The target is the PTS fructose transporter subunit IIA from bacteria.

Target sequence: MLRPPRSEPTMTLIIADHLGEEHILPELQGDTKVAVLRELCEVACRDGDVPTHEQALSAMLEREALGSTGIGDGVAIPHAKIPDLDELRIVLGLSRKGVEFDASDGAPVHLLFLIAAPVASKNRDHLQVLARLARMVRAPGFRDEVAELDSPAAIQHLVARVERELFEDQAA

Starting binder: MSAAARRAALRRFLASEIRILRILFGKEDDEEAREFMRRLNEIADDFARDDDPEEQARRLDELARSLQ

Predicted structure:
């Protein structure tokens, strides 16, 4: 068949592909917005990396100053474009005690997905991840199930399963 | 559950979805985010006036997929 290729290849960004076990903090130690953002940035940008975690943290705080990314129901999705970052990175953090994050409903945050995006990346990729996470955190049972896990491997598996259940129907 | 109850539940769900997307996208300073927000606000306005929540749910799902 000589049908030409589609005009644009599908660039489906998969959250689970960017969320390895090393990017999951099952018990955040901080109890303030700045403290937990620092913890998450230290995972996203390890010692000796470029960009540094301080550069990533600065970008995250600038974005938070425009308006909290605490979306309610115990969830926040802090995100920013980071200078000199070479690929999109996602970090998941859990806090049983809760974090004061200035969330939209005034409640503490217990689940955080930090998104660090390259400045040079297509804005579509960054926005796509935000949209997929918004749907995932609303999936029935997801927040309750993740809160009961304490193993990065189990948490990563749950994220991968829920993502497949929500979005794989579109591939069929 | 009655048809009226199902419709009310869907309206509450859509209101929540719209609010979340406004929080995440409303402060992004780039053209794609601004266009997404413009289209989201059109759906939100029609949702507020329209008693067809299934149509607004389809429009919202299509908007979210436009980023994929």

All structures and binding outcomes here are computed predictions, with no experiments behind them.

The first variant puts Glu32→Leu, Leu67→Gln and Gln68→Trp into the binder, and is predicted to associate less readily than the starting design. Leu32 gives up a hydrogen bond to the backbone of target Arg124, and Trp68 only grazes the target. Position 67, on the binder's third helix, trades packing against target Leu127 and Gln128 for a hydrogen bond to target Thr12, perhaps a poor exchange. The starting design stays as the current lead.

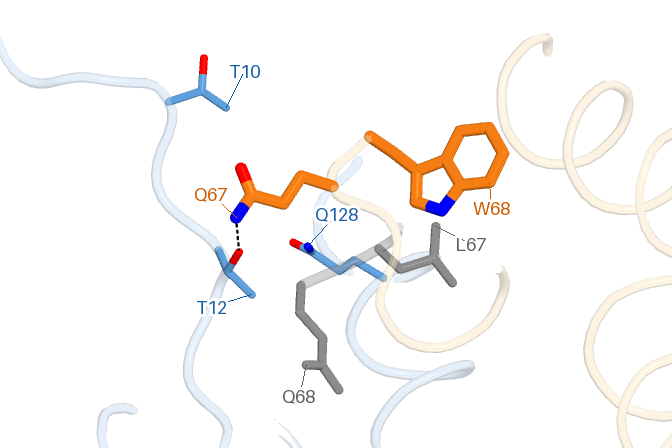
Leu67→Gln and Gln68→Trp near target Thr10, Thr12 and Gln128, with the old binder overlaid on the new pose (old side chains gray, new ones orange, target residues blue). Here and below, any dashes link polar atoms that lie close in one sampled model; a bond that most other predictions lack is treated as absent in the text.

The variant with Leu24→Gln, Arg65→Ser and Gln68→Glu has far lower predicted affinity than the current lead. It cannot be placed reliably on the target, so any explanation rests on the old contacts. Leu24, on the first helix, sits against target Ile71 and Ile77, a greasy surface that probably suits a polar amide badly.

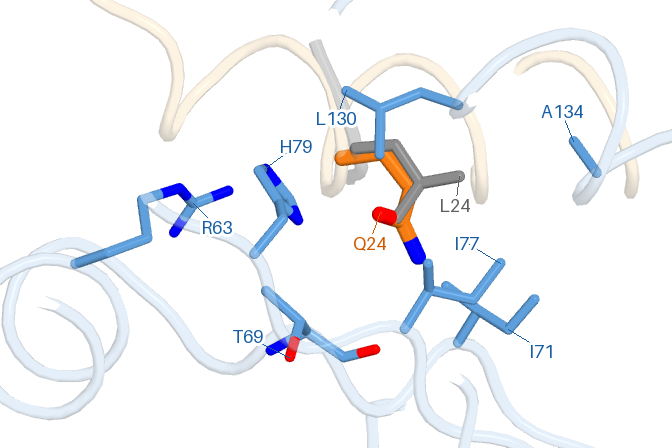
Leu24→Gln overlaid on the earlier pose, near target Ile71, Ile77 and Leu130.

With Phe13→Ser, Asp29→Glu and Ser66→Thr, the binder is predicted to grip the target better. Where Phe13 only leaned on target Arg138, serine hydrogen-bonds to it through both backbone and side chain, a plausible fit for so polar a partner. Thr66 adds a backbone hydrogen bond to target Arg124, while position 29 stays out of steady contact. Credit can't be divided among the three, and all enter the current lead.

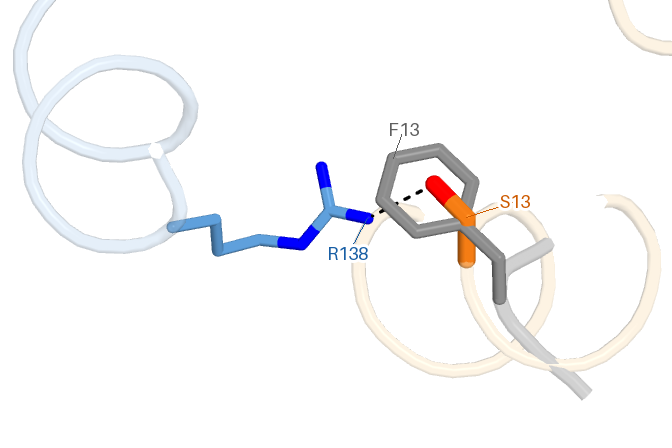
Phe13→Ser beside target Arg138.

Swap in Phe25→Leu, Lys27→Arg and Glu32→Ile and the binder is expected to bind much like the current lead. Leu25 no longer reaches target Ala131, but binder Leu21 now does. Arg27 gains a hydrogen bond to the backbone of target Leu66, and Ile32 exchanges a salt bridge with target Arg124 for packing on target Leu127. Gains and losses may cancel, and the lead is unchanged.

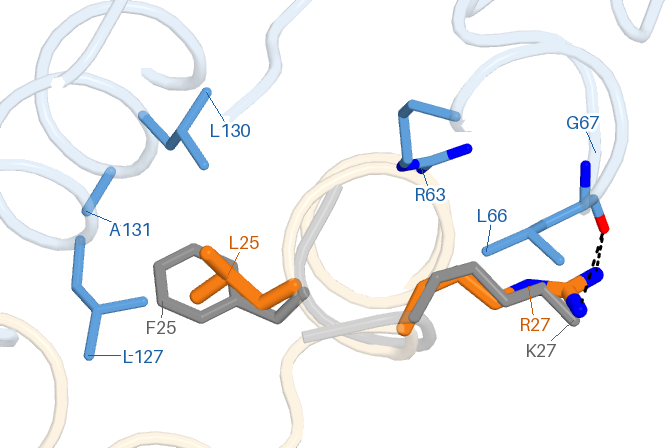
Phe25→Leu and Lys27→Arg with target Arg63, Leu66, Leu127, Leu130 and Ala131.

The Asp30→Glu variant is predicted to associate more readily, and becomes the current lead. This loop residue keeps its salt bridge to target Lys81 and now also packs against and hydrogen-bonds to target His126. The extra methylene seems to let one carboxylate serve both partners.

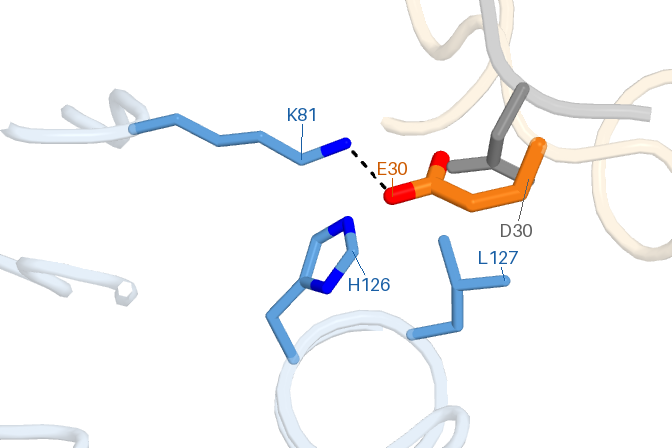
Asp30→Glu with target Lys81, His126 and Leu127.

For Asp61→Arg, Ala64→Leu and Gln68→Asn, predicted affinity is similar to that of the current lead, which stays. Arg61 loses the salt bridge to target Arg135, and Leu64 and Asn68 merely brush the target. Binder Arg19 meanwhile picks up hydrogen bonds to target Ser104 and the backbone of target Ile71, possibly compensating.

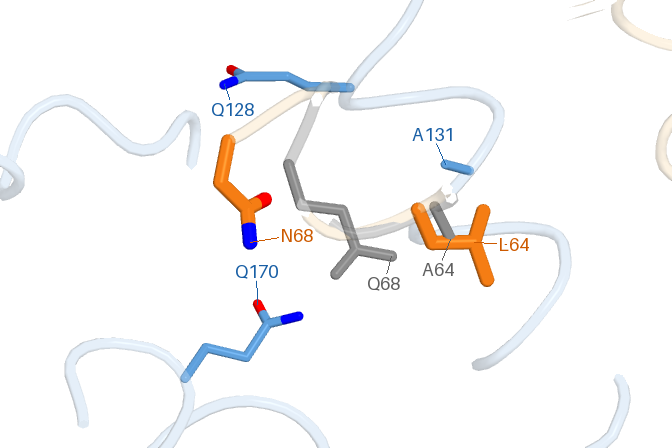
Gln68→Asn and Ala64→Leu near target Gln128, Ala131 and Gln170, with the old binder overlaid on the new pose.

With Glu17→His, Glu28→Ile and Glu32→Asp, the modelled grip improves, and this becomes the current lead. His17 replaces salt bridges to target Arg135 and Arg138 with packing on both and a hydrogen bond to the latter. Ile28 drops hydrogen bonds to target His79 and His126 but stays against target Leu127, a natural partner for a hydrophobic side chain. Asp32 forms a salt bridge with target Arg124. Any of these could contribute.

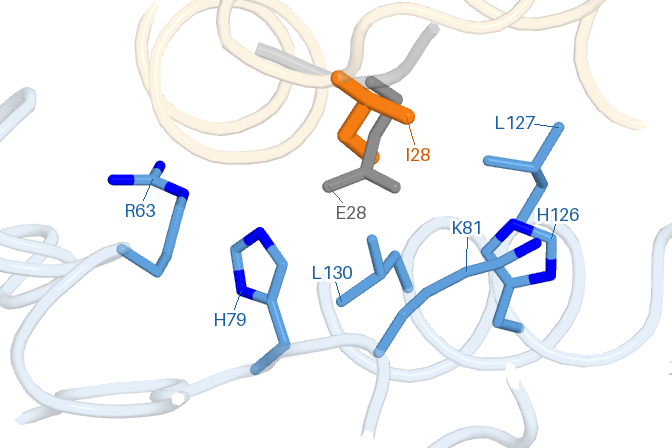
Glu28→Ile among target His79, His126, Leu127 and Leu130.

Introduce Asp51→Gly and predicted binding ends up about the same. Neither residue at this loop position has steady contact with the target, and the current lead stands.

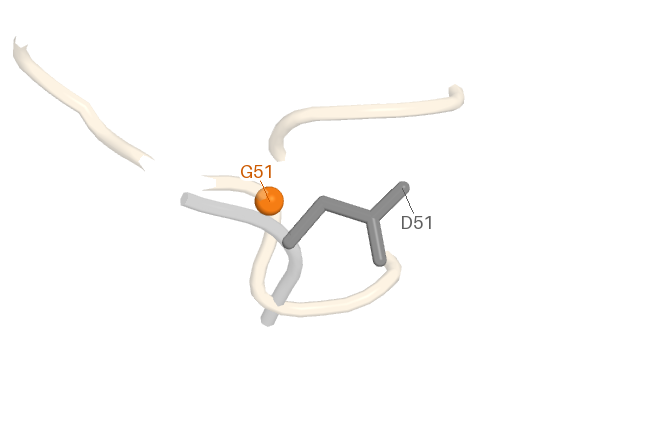
Asp51→Gly, with no target residue close enough to draw.

The variant combining Ser16→Val, Asp51→Gly and Asp61→Arg is expected to associate as readily as the current lead, and isn't kept. Val16 packs on target Arg138 while binder His17 loses its hold there. The salt bridge from position 61 to target Arg135 goes again, suggesting it is dispensable.

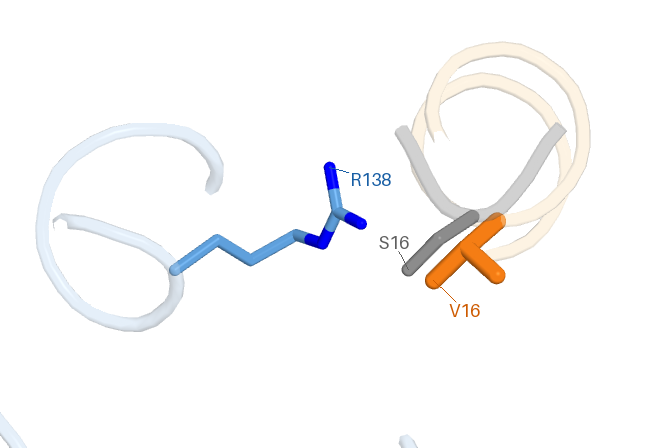
Ser16→Val beside target Arg138.

With His17→Tyr, Glu30→Lys and Arg65→Gly, predicted affinity is far lower. Lys30 loses target Lys81 and His126 and rests on target Asn123 instead. Putting a positive charge where an acid paired with lysine is a likely cause. However, Tyr17 also retains only packing on target Arg138, and Gly65 may loosen the third helix.

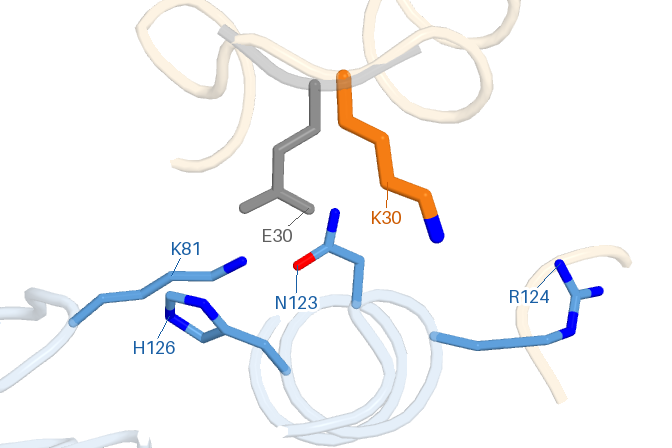
Glu30→Lys near target Lys81, Asn123, Arg124 and His126.

Given Ile20→Leu, Lys27→Met and Glu30→Lys, the binder is predicted to grip far worse. No trustworthy pose emerges. In the current lead, Ile20 packs on target Ile71, Ala134 and Arg138, and Lys27 on target Arg63 and Leu66. The repeated charge reversal at position 30 is again a suspect, though it is not tested alone.

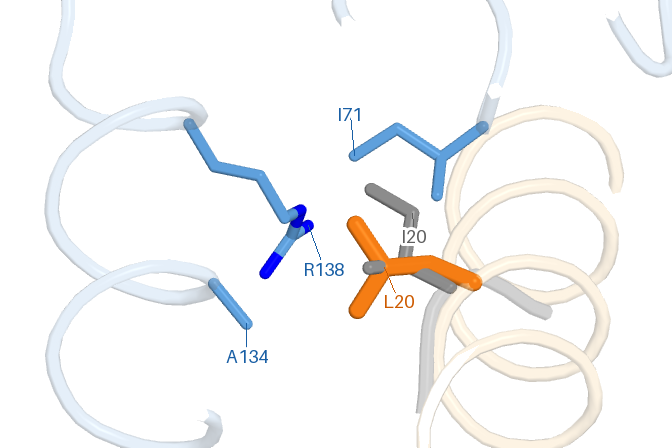
Ile20→Leu with target Ile71, Ala134 and Arg138.

Swap in Ile20→Leu, Arg38→Val and Leu67→Met and you get a weaker predicted binder. Leu20 touches the same three target residues as isoleucine, and position 38 has no steady contact. Met67 keeps target Leu127 but loses target Gln128. Binder His17, Arg19 and Leu21 each shed a contact too, so the cost could lie on either the first or the third helix.

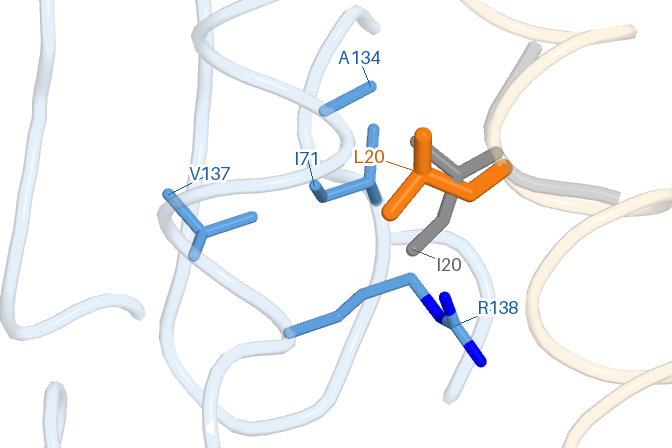
Ile20→Leu among target Ile71, Ala134, Val137 and Arg138.

The Phe25→Leu variant is predicted to associate less readily than the current lead. The ring spans target Leu127, Leu130 and Ala131, whereas leucine reaches only the first two, and binder Leu24 and Glu30 lose some packing as well. The patch seems to need full coverage: when this substitution was tolerated earlier alongside two others, binder Leu21 filled in at target Ala131.

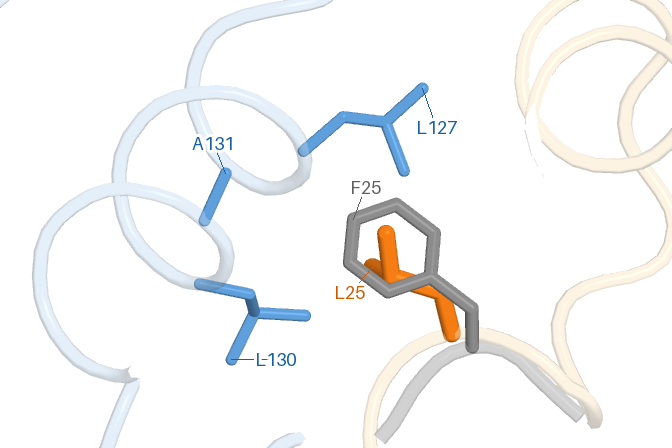
Phe25→Leu against target Leu127, Leu130 and Ala131.

For Ala3→Asp, computed affinity is similar to the current lead's. The position lies at the start of the first helix, where neither side chain engages the target, and the alanine stays.

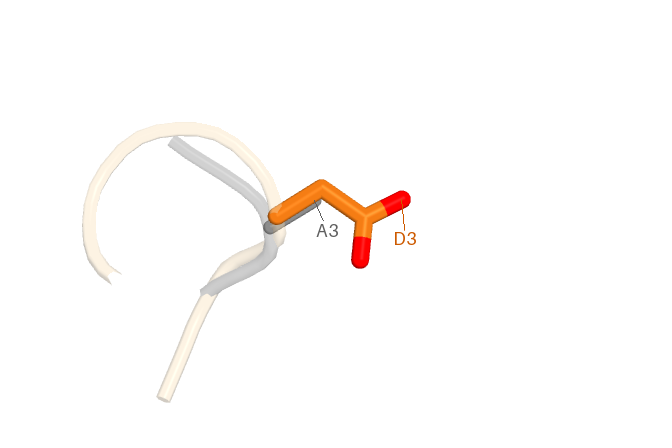
Ala3→Asp, with no target residue within drawing range.

With Glu55→Arg, the predicted grip is about the same, so the current lead is retained. This third-helix position has no steady target contact with either charge, although binder Leu67 loses its backbone hydrogen bond to target Gln128.

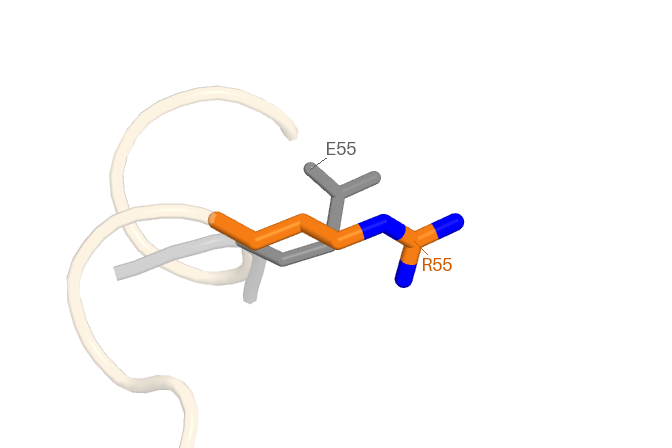
Glu55→Arg, with no target residue near enough to show.

Put in Glu35→Asn and the binder should, by prediction, bind just like the current lead. The charge removed from the second helix had no lasting partner on the target, and the amide finds none. It isn't carried forward.

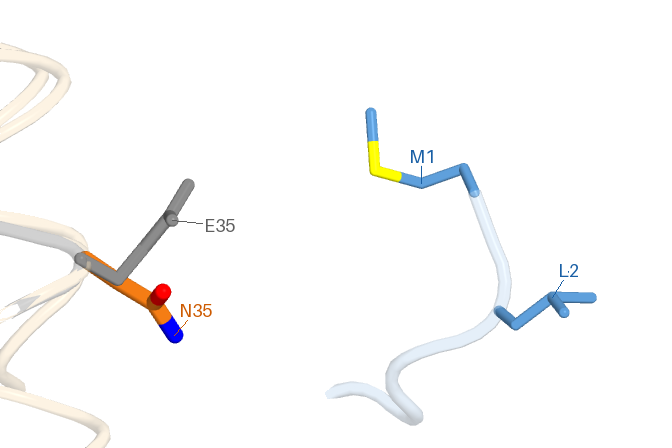
Glu35→Asn with target Met1 and Leu2.

The variant carrying Ser13→Glu, Phe47→Leu and Asp61→Arg is expected to associate as readily as the current lead, which remains in place. Glu13 replaces serine's hydrogen bonds to target Arg138 with a salt bridge, while binder His17 lets go of that arginine, so this may be an even trade. Position 47 is outside the interface, and Arg61 again forfeits target Arg135.

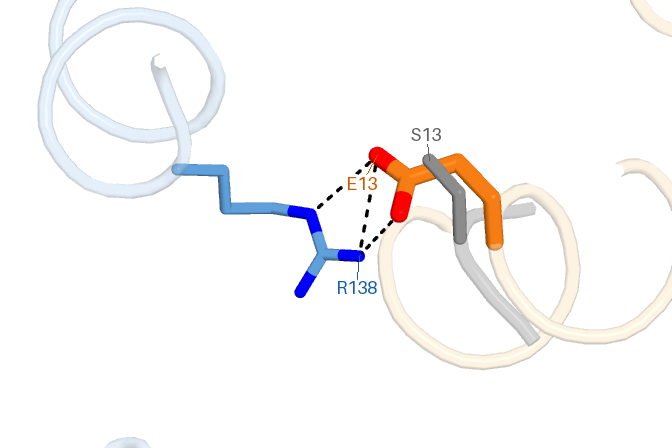
Ser13→Glu beside target Arg138.

For Phe25→Gly, Lys27→Ile and Ile28→Leu, predicted affinity is far lower. Glycine leaves nothing to pack on target Leu127, Leu130 and Ala131, and the binder shifts, with its Leu24 moving onto part of that patch. Ile27 leaves target Arg63 and Leu66 for target Asn123 and His126, and Leu28 only skims target Leu127. Losing the ring is probably a major cause, given the result for Phe25→Leu alone.

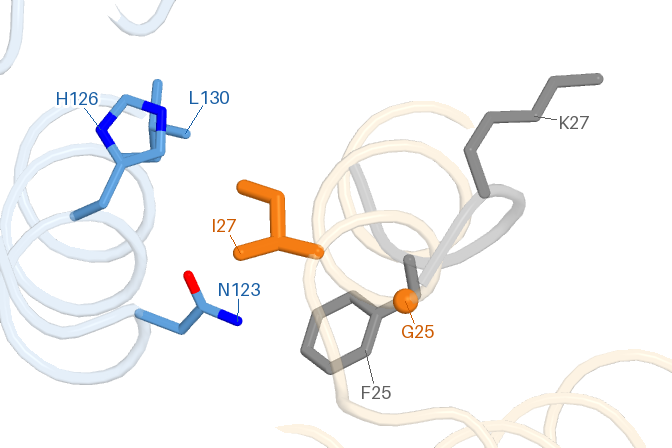
Lys27→Ile and Phe25→Gly near target Asn123, His126 and Leu130, with the old binder overlaid on the new pose.

The best design overall carries Phe13→Ser, Glu17→His, Glu28→Ile, Asp29→Glu, Asp30→Glu, Glu32→Asp and Ser66→Thr. It is predicted to bind far better than the starting design, with a confidently modelled interface.

Final binder: MSAAARRAALRRSLASHIRILRILFGKIEEEDAREFMRRLNEIADDFARDDDPEEQARRLDELARTLQ

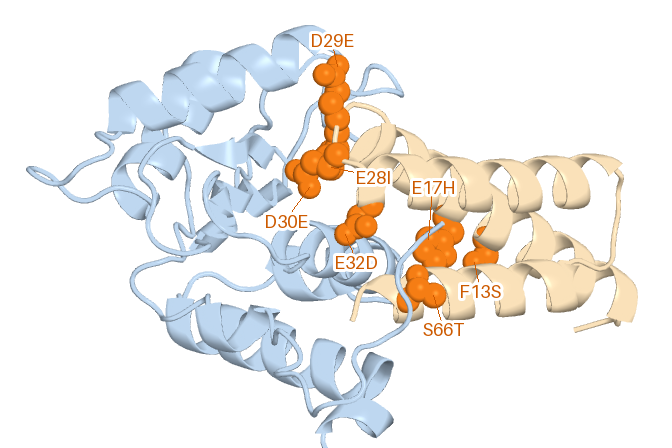
The final complex, with the target pale blue, the binder pale orange and side chains that differ from the start as orange spheres.

The predictions favor a hydrophobic core on the binder's first helix. Ile20 and Leu24 cover target Ile71, Ile77 and Ala134, and Phe25 spans target Leu127, Leu130 and Ala131, with binder Ile28 and Leu67 adding to the packing on target Leu127. Around that core, they favor partners for the target's basic residues: glutamate at binder position 30 for target Lys81 and His126, aspartate at 32 for target Arg124, and polar side chains at 13 and 17 for target Arg138.

Single substitutions directly support only Phe25 and Glu30, so the rest is inferred from contacts and combined changes. The predictions argue against shrinking position 25 and, less directly, against lysine at 30, a polar residue at 24, or replacing Ile20 or Leu67. Binder positions 3, 35, 51 and 55 tolerate the changes tried, and the salt bridge at 61 appears optional.